# Antibody substitutions against tail-collar fiber protein

Target, tail-collar fiber protein: MAIEAVVVTAFREKIAAHLAGKGTLKPIRFMAFGVGGHDSDGNPIMPAEGQTALKDERLRKELSVITQEDTLSVTGTGVIEKAEMVDMALSEAGLLDADGELVAVKNFAPKIKEADERYECSMLVRF

Starting antibody Fv, numbered sequentially along each chain: VH: QVQLVQSGAEVKKPGSSVKVSCKASGYKFGLYHIHWVRQAPGQGLEWMGVIFPYKGTTDYNQRFKGRVTITADESTSTAYMELSSLRSEDTAVYYCARLGYSEYDGGYWGQGTLVTVSS VL: DIVMTQTPLSLSVTPGQPASISCRSSRSLVASYGLTFLHWYLQKPGQSPQLLIYKASNRAIGVPDRFSGSGSGTDFTLKISRVEAEDVGVYYCSQDFERTVTFGQGTKLEIK

Here is the predicted structure of the unmutated complex.
């Protein structure tokens, strides 16, 4: 599955600080997966403006692939193995930098992870 | 609003069974696990098991495996816990809960059902 | 199953004093890259349990900032910086690392 993520405010602040000569930026390294991206009725929730983490993270994986399809985007691919997140309602994913800090997030309608599924998620961030 | 409402208190004799219900409302019942937890008088919390209502899959505390059956009915949004071969030490308050571990979802617990086992 | 051991099992505290409760698990509750499946509950007298701290260190909604959680691996701590009268009850650590859940024995907090 390929989805377009939204850059979080905290990461935009890091970019601005870096341009002002303060701090460093780290490459994306992890994808976080969780079950907190939907409300009680199963509808996706808009990520909070100040969000710094997934709402209910259940799995964190090192990105298997990092690519750029054009010069203003980056795509990270994360994998949920067959034995991971079984019987969980997956509804949120996030890209994290090498320090584990949230870069971008997408919430979506819940998908029940089955035991026989290996789930690949590609998240695109545009700048 | 999410709510879990349990069936009323019961008095049972040793050797019998009890079935406690937990009616859920305010959310999509099949999307969330329902746990059962009991608490004997003056004692701590003891997890009994869990059901995922969408699939009907369960896991049980091995201490109760063989005596506990947890079921769910999506059409009525109701979970059930049945405990068989009751003993006096099964006297407890029994809770159902939709557990949650996030900033905005710290879980929802039923009001508890007192089951008293006495001869 | 994962065994959760709390110490102490009871505390008697003068209002305004700090309190500290320890929880030890029989195996690590930390998954890949630091994700931690340790939680704290408070059960006030006559009430159902309520979540205080999730994933070792995050306060649940409405929980005052005098409550904090810390720890990693198998050793975890709940601290109350200034105990208040409404903090009376039994505190439980809990884990959900896999599909099963276990609770610690509980720590009863009373006011002197």
């Amino acid at each position: 599955m390929a989805i377009e993520a939204v850059v979080v405010t905290a990461f935009r602040e890091k970019i601005a600080a870096h341009l002002a000569g303060k701090g460093t930026l780290k490459p994306i390294r992890f994808m976080a997966f969780g079950v907190g991206g939907h409300d009680s009725d199963g509808n996706p929730i808009m990520p909070a403006e100040g969000q710094t983490a997934l709402k209910d993270e259940r799995l964190r994986k090192e990105l298997s692939v990092i690519t750029q399809e054009d010069t203003l985007s980056v795509t990270g691919t994360g994998v949920i193995e067959k034995a991971e997140m079984v019987d969980m309602a997956l509804s949120e994913a996030g890209l994290l930098d090498a320090d584990g800090e949230l870069v971008a997030v997408k919430n979506f309608a819940p998908k029940i992870k089955e035991a026989d599924e290996r789930y690949e998620c590609s998240m695109l961030v545009r700048f | 609003q999410v709510q879990l409402v349990q069936s009323g208190a019961e008095v049972k004799k040793p050797g019998s069974s009890v079935k406690v219900s937990c009616k859920a409302s305010g959310y999509k019942f099949g999307l969330y696990h329902i746990h059962w937890v009991r608490q004997a008088p003056g004692q701590g919390l003891e997890w009994m098991g869990v059901i995922f209502p969408y699939k009907g899959t369960t896991d049980y505390n091995q201490r109760f495996k063989g005596r506990v059956t947890i079921t769910a009915d999506e059409s009525t949004s109701t979970a059930y816990m049945e405990l068989s071969s009751l003993r006096s030490e099964d006297t407890a308050v029994y809770y159902c809960a939709r557990l949650g571990y996030s900033e905005y979802d710290g879980g929802y617990w039923g009001q508890g059902t007192l089951v008293t086992v006495s001869s | 199953d994962i065994v959760m051991t709390q110490t102490p099992l009871s505390l008697s505290v003068t209002p305004g004093q700090p309190a500290s409760i320890s929880c030890r698990s029989s195996r690590s509750l930390v998954a890949s890259y630091g994700l931690t499946f340790l939680h704290w509950y408070l059960q006030k007298p006559g009430q159902s349990p309520q979540l205080l701290i999730y994933k070792a260190s995050n306060r649940a909604i409405g929980v005052p900032d005098r409550f904090s959680g810390s720890g990693s691996g198998t050793d975890f701590t709940l601290k109350i910086s200034r105990v208040e009268a409404e903090d009376v009850g039994v505190y439980y650590c809990s884990q959900d690392f896999e599909r099963t859940v276990t609770f610690g024995q509980g720590t009863k907090l009373e006011i002197k």

The structures and binding effects here are model predictions, so experiments might show something different.

## Trial 1: heavy T57->I

Heavy T57 in CDR-H2 hydrogen-bonds to target D87. With isoleucine here, is the binder predicted to be less sticky than the parent, the best design so far?

Result: Yes, far less sticky, and the parent stays. The variant has no reliable binding pose. A bulkier, nonpolar side chain may be poorly tolerated beside the charged D87.

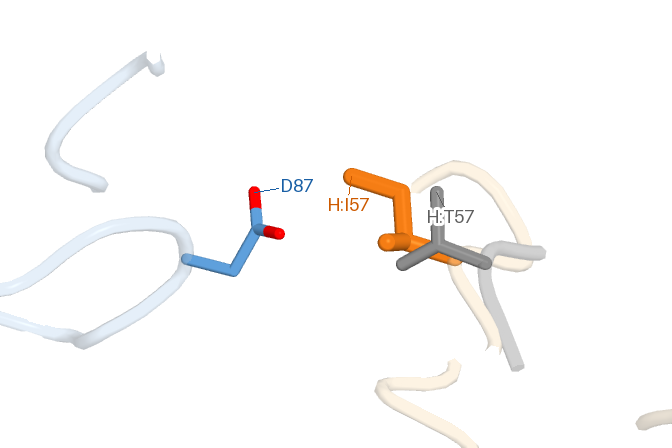
Heavy T57->I near target D87, with the old side chain gray, the new one orange and target residues blue. Throughout, dashed lines are the polar contacts of just the one model drawn; some don't hold up in repeat predictions, and the text doesn't count them.

## Trial 2: light L35->Y

Light L35 in CDR-L1 rests against target E57, R58 and L59. How should the tyrosine variant rank against the parent in predicted binding?

Result: Far below, so leucine stays. Tyrosine touches only E57, hydrogen-bonding to its backbone, and several heavy-chain contacts shift. The ring probably fits this stretch less snugly than leucine.

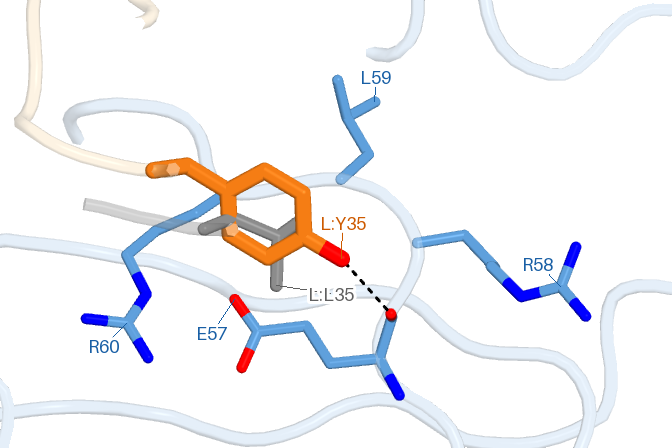
Light L35->Y with target E57, R58, L59 and R60.

## Trial 3: heavy R98->S

Heavy R98 in CDR-H3 hydrogen-bonds to target S40. Does serine compromise predicted binding?

Result: Yes, binding is compromised, and arginine stays. Serine makes no lasting contact, probably being too short. The heavy G26 backbone gains a hydrogen bond to S40, but heavy Y32 stops packing there.

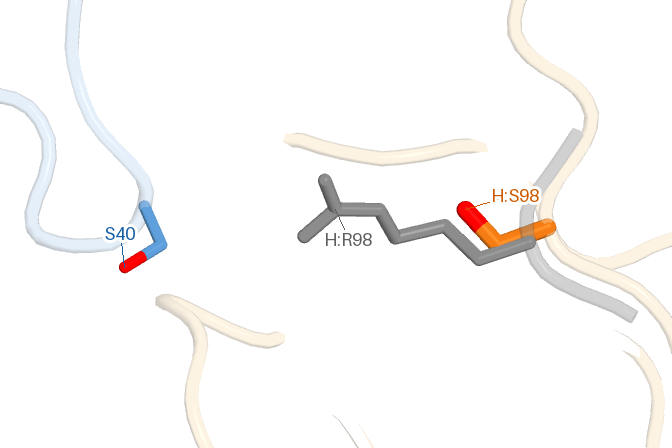
Heavy R98->S with target S40.

## Trial 4: light F37->N

Light F37 in CDR-L1 lies against target R58. With asparagine, is the binder predicted to become less sticky?

Result: Yes, less sticky, so the parent stands. Asparagine loses hold of R58, and the salt bridge from light D96 to R58 also disappears. The ring likely offers arginine a broad surface that a small amide cannot.

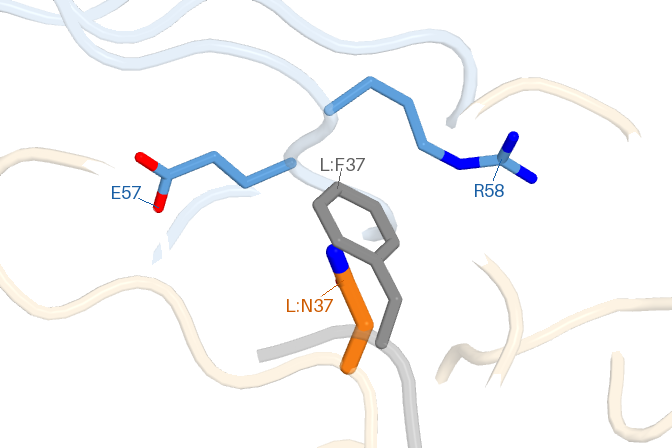
Light F37->N with target E57 and R58.

## Trial 5: light F37->W

Tryptophan now replaces the same phenylalanine beside target R58. Where should this variant rank in predicted binding?

Result: About level with the parent, which is kept. Tryptophan still packs against R58, although the light D96 salt bridge and two heavy Y32 contacts vanish. Aromatic packing seems to be what this position needs.

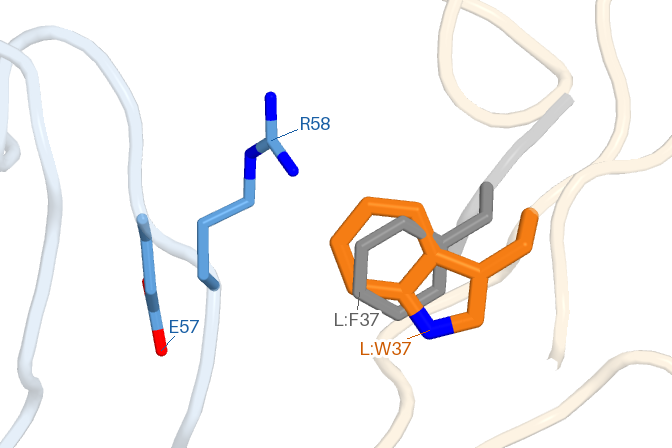
Light F37->W with target E57 and R58.

## Trial 6: heavy F52->S

Heavy F52 in CDR-H2 packs against target D87 and I112. Does serine compromise predicted binding?

Result: It doesn't; it strengthens it, and the variant becomes the parent. Serine still touches D87, and heavy H33 now packs there too, while heavy K55 and T57 lose their bonds to it. Light K55 also no longer sits near the like-charged target R58. A small polar residue may suit D87 better than a ring, though the contacts give no clear explanation.

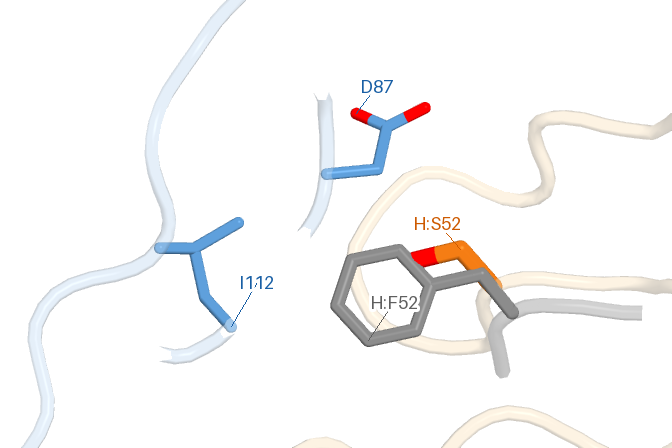
Heavy F52->S with target D87 and I112.

## Trial 7: heavy Y104->E

Heavy Y104 in CDR-H3 only grazes target K55. With glutamate, is the binder predicted to become less sticky?

Result: No, it becomes stickier, and this substitution joins heavy S52 in the parent. Glutamate forms a salt bridge with target K55, the likely source of the gain. Heavy K28 and light Y33 also add hydrogen bonds, to target D41 and R60 respectively.

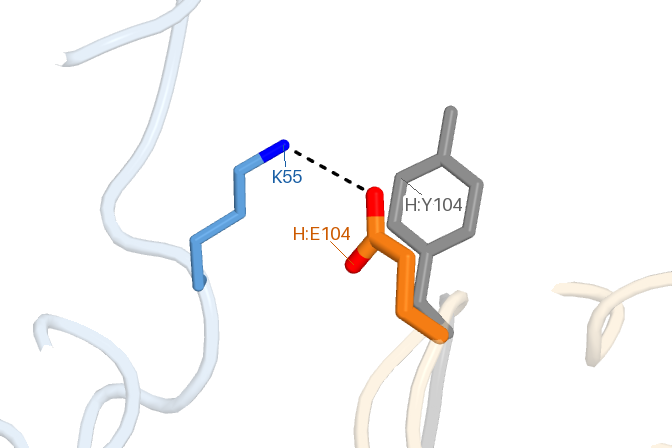
Heavy Y104->E with target K55.

## Trial 8: light D96->N

Light D96 in CDR-L3 forms a salt bridge with target R58. How should the asparagine variant rank in predicted binding?

Result: Far below the parent, so aspartate stays. Asparagine, similar in size but neutral, hardly contacts R58. The negative charge probably matters, even though light F37->W loses the same bridge without evident cost.

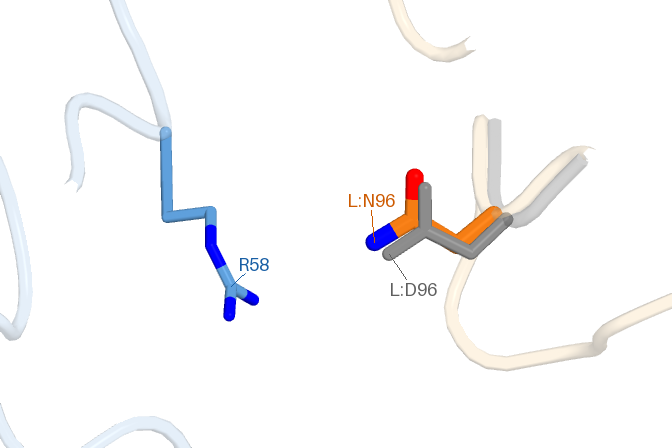
Light D96->N with target R58.

## Trial 9: heavy K55->R

Heavy K55 in CDR-H2 makes a salt bridge with target E114. Does arginine compromise predicted binding?

Result: No, binding is essentially intact, and the parent keeps lysine. Arginine only brushes E114, while heavy T57 regains its hydrogen bond to target D87. The two changes may offset each other.

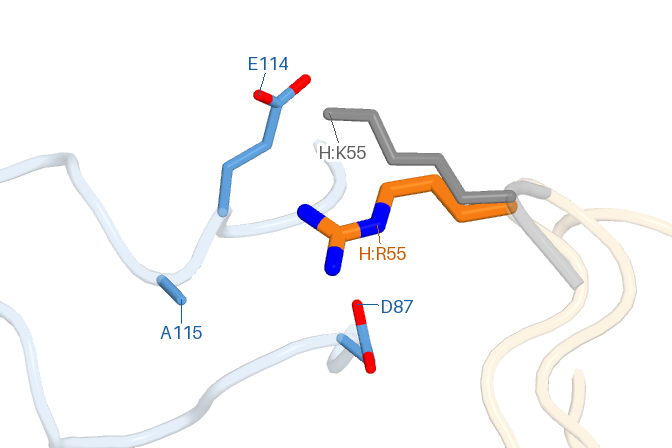
Heavy K55->R with target D87, E114 and A115.

## Trial 10: heavy S102->W

Heavy S102 in CDR-H3 lightly touches target K55 and D56. With tryptophan, is the binder predicted to become less sticky?

Result: Yes, much less sticky, and serine stays. No dependable pose emerges, perhaps because there is no room for so large a ring.

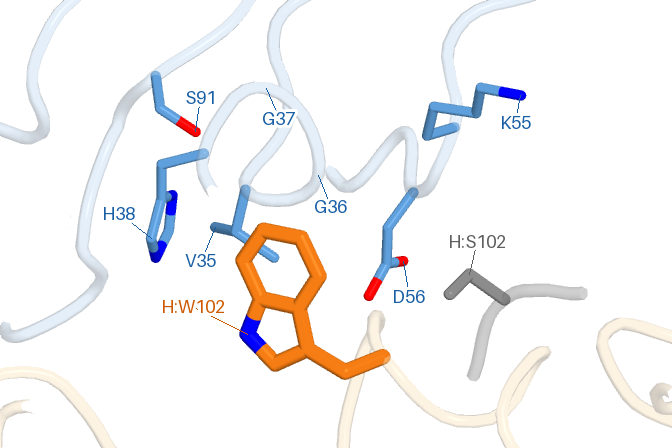
Heavy S102->W laid onto the parent's pose, with target residues including H38, K55 and D56.

## Trial 11: heavy G26->Q

Heavy G26 in CDR-H1 makes only marginal contact with target S40. Where should the glutamine variant rank in predicted binding?

Result: Roughly level with the parent, which is kept. Glutamine skims target S40 and D41, and heavy K28 loses its hydrogen bond to D41. This position seems too peripheral to contribute much.

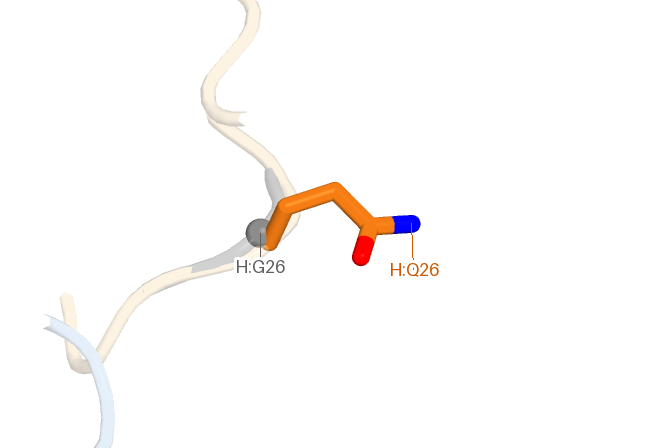
Heavy G26->Q, with no target residue close enough to be drawn.

## Trial 12: heavy Y101->D

Heavy Y101 in CDR-H3 brushes target K55, D56 and R58. Does aspartate compromise predicted binding?

Result: Yes, severely, so tyrosine stays. Aspartate gains a salt bridge with R58 but sits near the negatively charged D56. That repulsion, perhaps with lost support for the loop from the ring, may outweigh the new bridge.

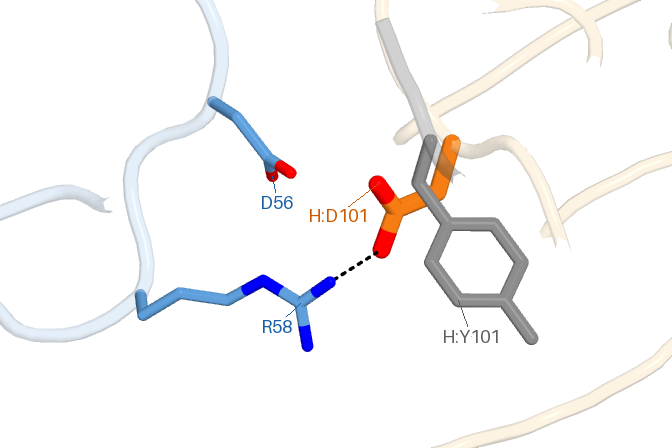
Heavy Y101->D with target D56 and R58.

## Trial 13: light Y33->N

Light Y33 in CDR-L1 packs against target F30 and R60, hydrogen-bonds to E62, and makes a backbone hydrogen bond with R60. With asparagine, is the binder predicted to become less sticky?

Result: Yes, far less sticky, and the parent stands. Only packing against R60 remains. Asparagine probably lacks the surface and reach to engage F30 and E62.

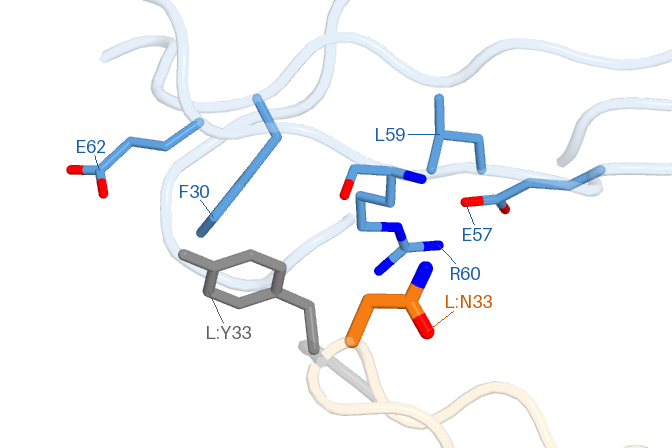
Light Y33->N with target residues including F30, R60 and E62.

## Trial 14: light F37->P

Light F37 still rests against target R58 in the parent. How should a proline variant rank in predicted binding?

Result: Below the parent, so phenylalanine stays. Proline makes no persistent contact and the light D96 salt bridge disappears, though light S32 gains a hydrogen bond to target R60. As with asparagine, the missing aromatic surface is the likely cause.

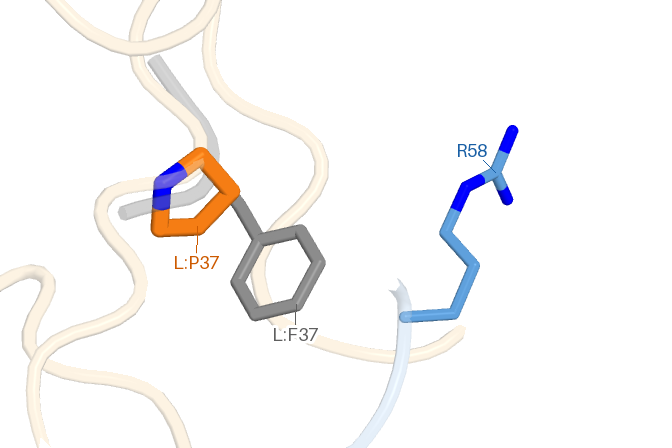
Light F37->P with target R58.

## What the predictions favor

The best design carries heavy F52->S and heavy Y104->E and is predicted to bind better than the starting antibody.

Final sequence: VH: QVQLVQSGAEVKKPGSSVKVSCKASGYKFGLYHIHWVRQAPGQGLEWMGVISPYKGTTDYNQRFKGRVTITADESTSTAYMELSSLRSEDTAVYYCARLGYSEEDGGYWGQGTLVTVSS VL: DIVMTQTPLSLSVTPGQPASISCRSSRSLVASYGLTFLHWYLQKPGQSPQLLIYKASNRAIGVPDRFSGSGSGTDFTLKISRVEAEDVGVYYCSQDFERTVTFGQGTKLEIK

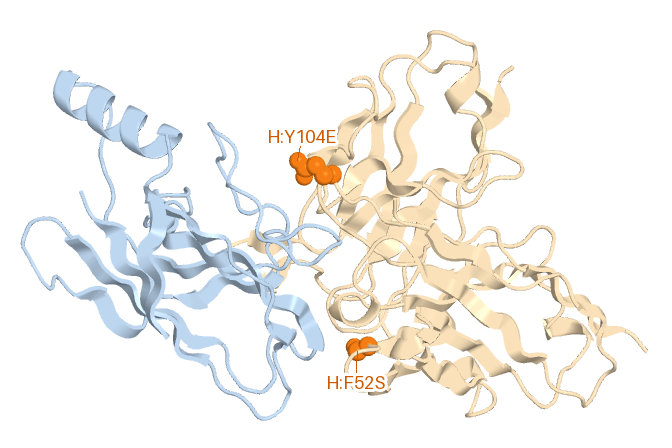
The final complex, with the target pale blue, the binder pale orange and the side chains that differ from the start as orange spheres.

Along target E57 to E62, the predictions favor light-chain tyrosine at 33, leucine at 35, an aromatic ring at 37 and aspartate at 96, the last two both meeting target R58.

In the heavy chain, they favor glutamate at 104 opposite target K55, the small polar S52 and T57 near target D87, and arginine over serine at 98 near target S40. Either lysine or arginine serves at heavy 55, beside target E114. Heavy Y27, K28 and Y32 also contact the target's H38 to D41 loop, but remain untested.

The predictions argue against added bulk at heavy 57, heavy 102 and light 35, against removing the rings at light 33 and 37, and against neutralizing light 96. They also disfavor aspartate at heavy 101, where reaching target R58 means approaching target D56.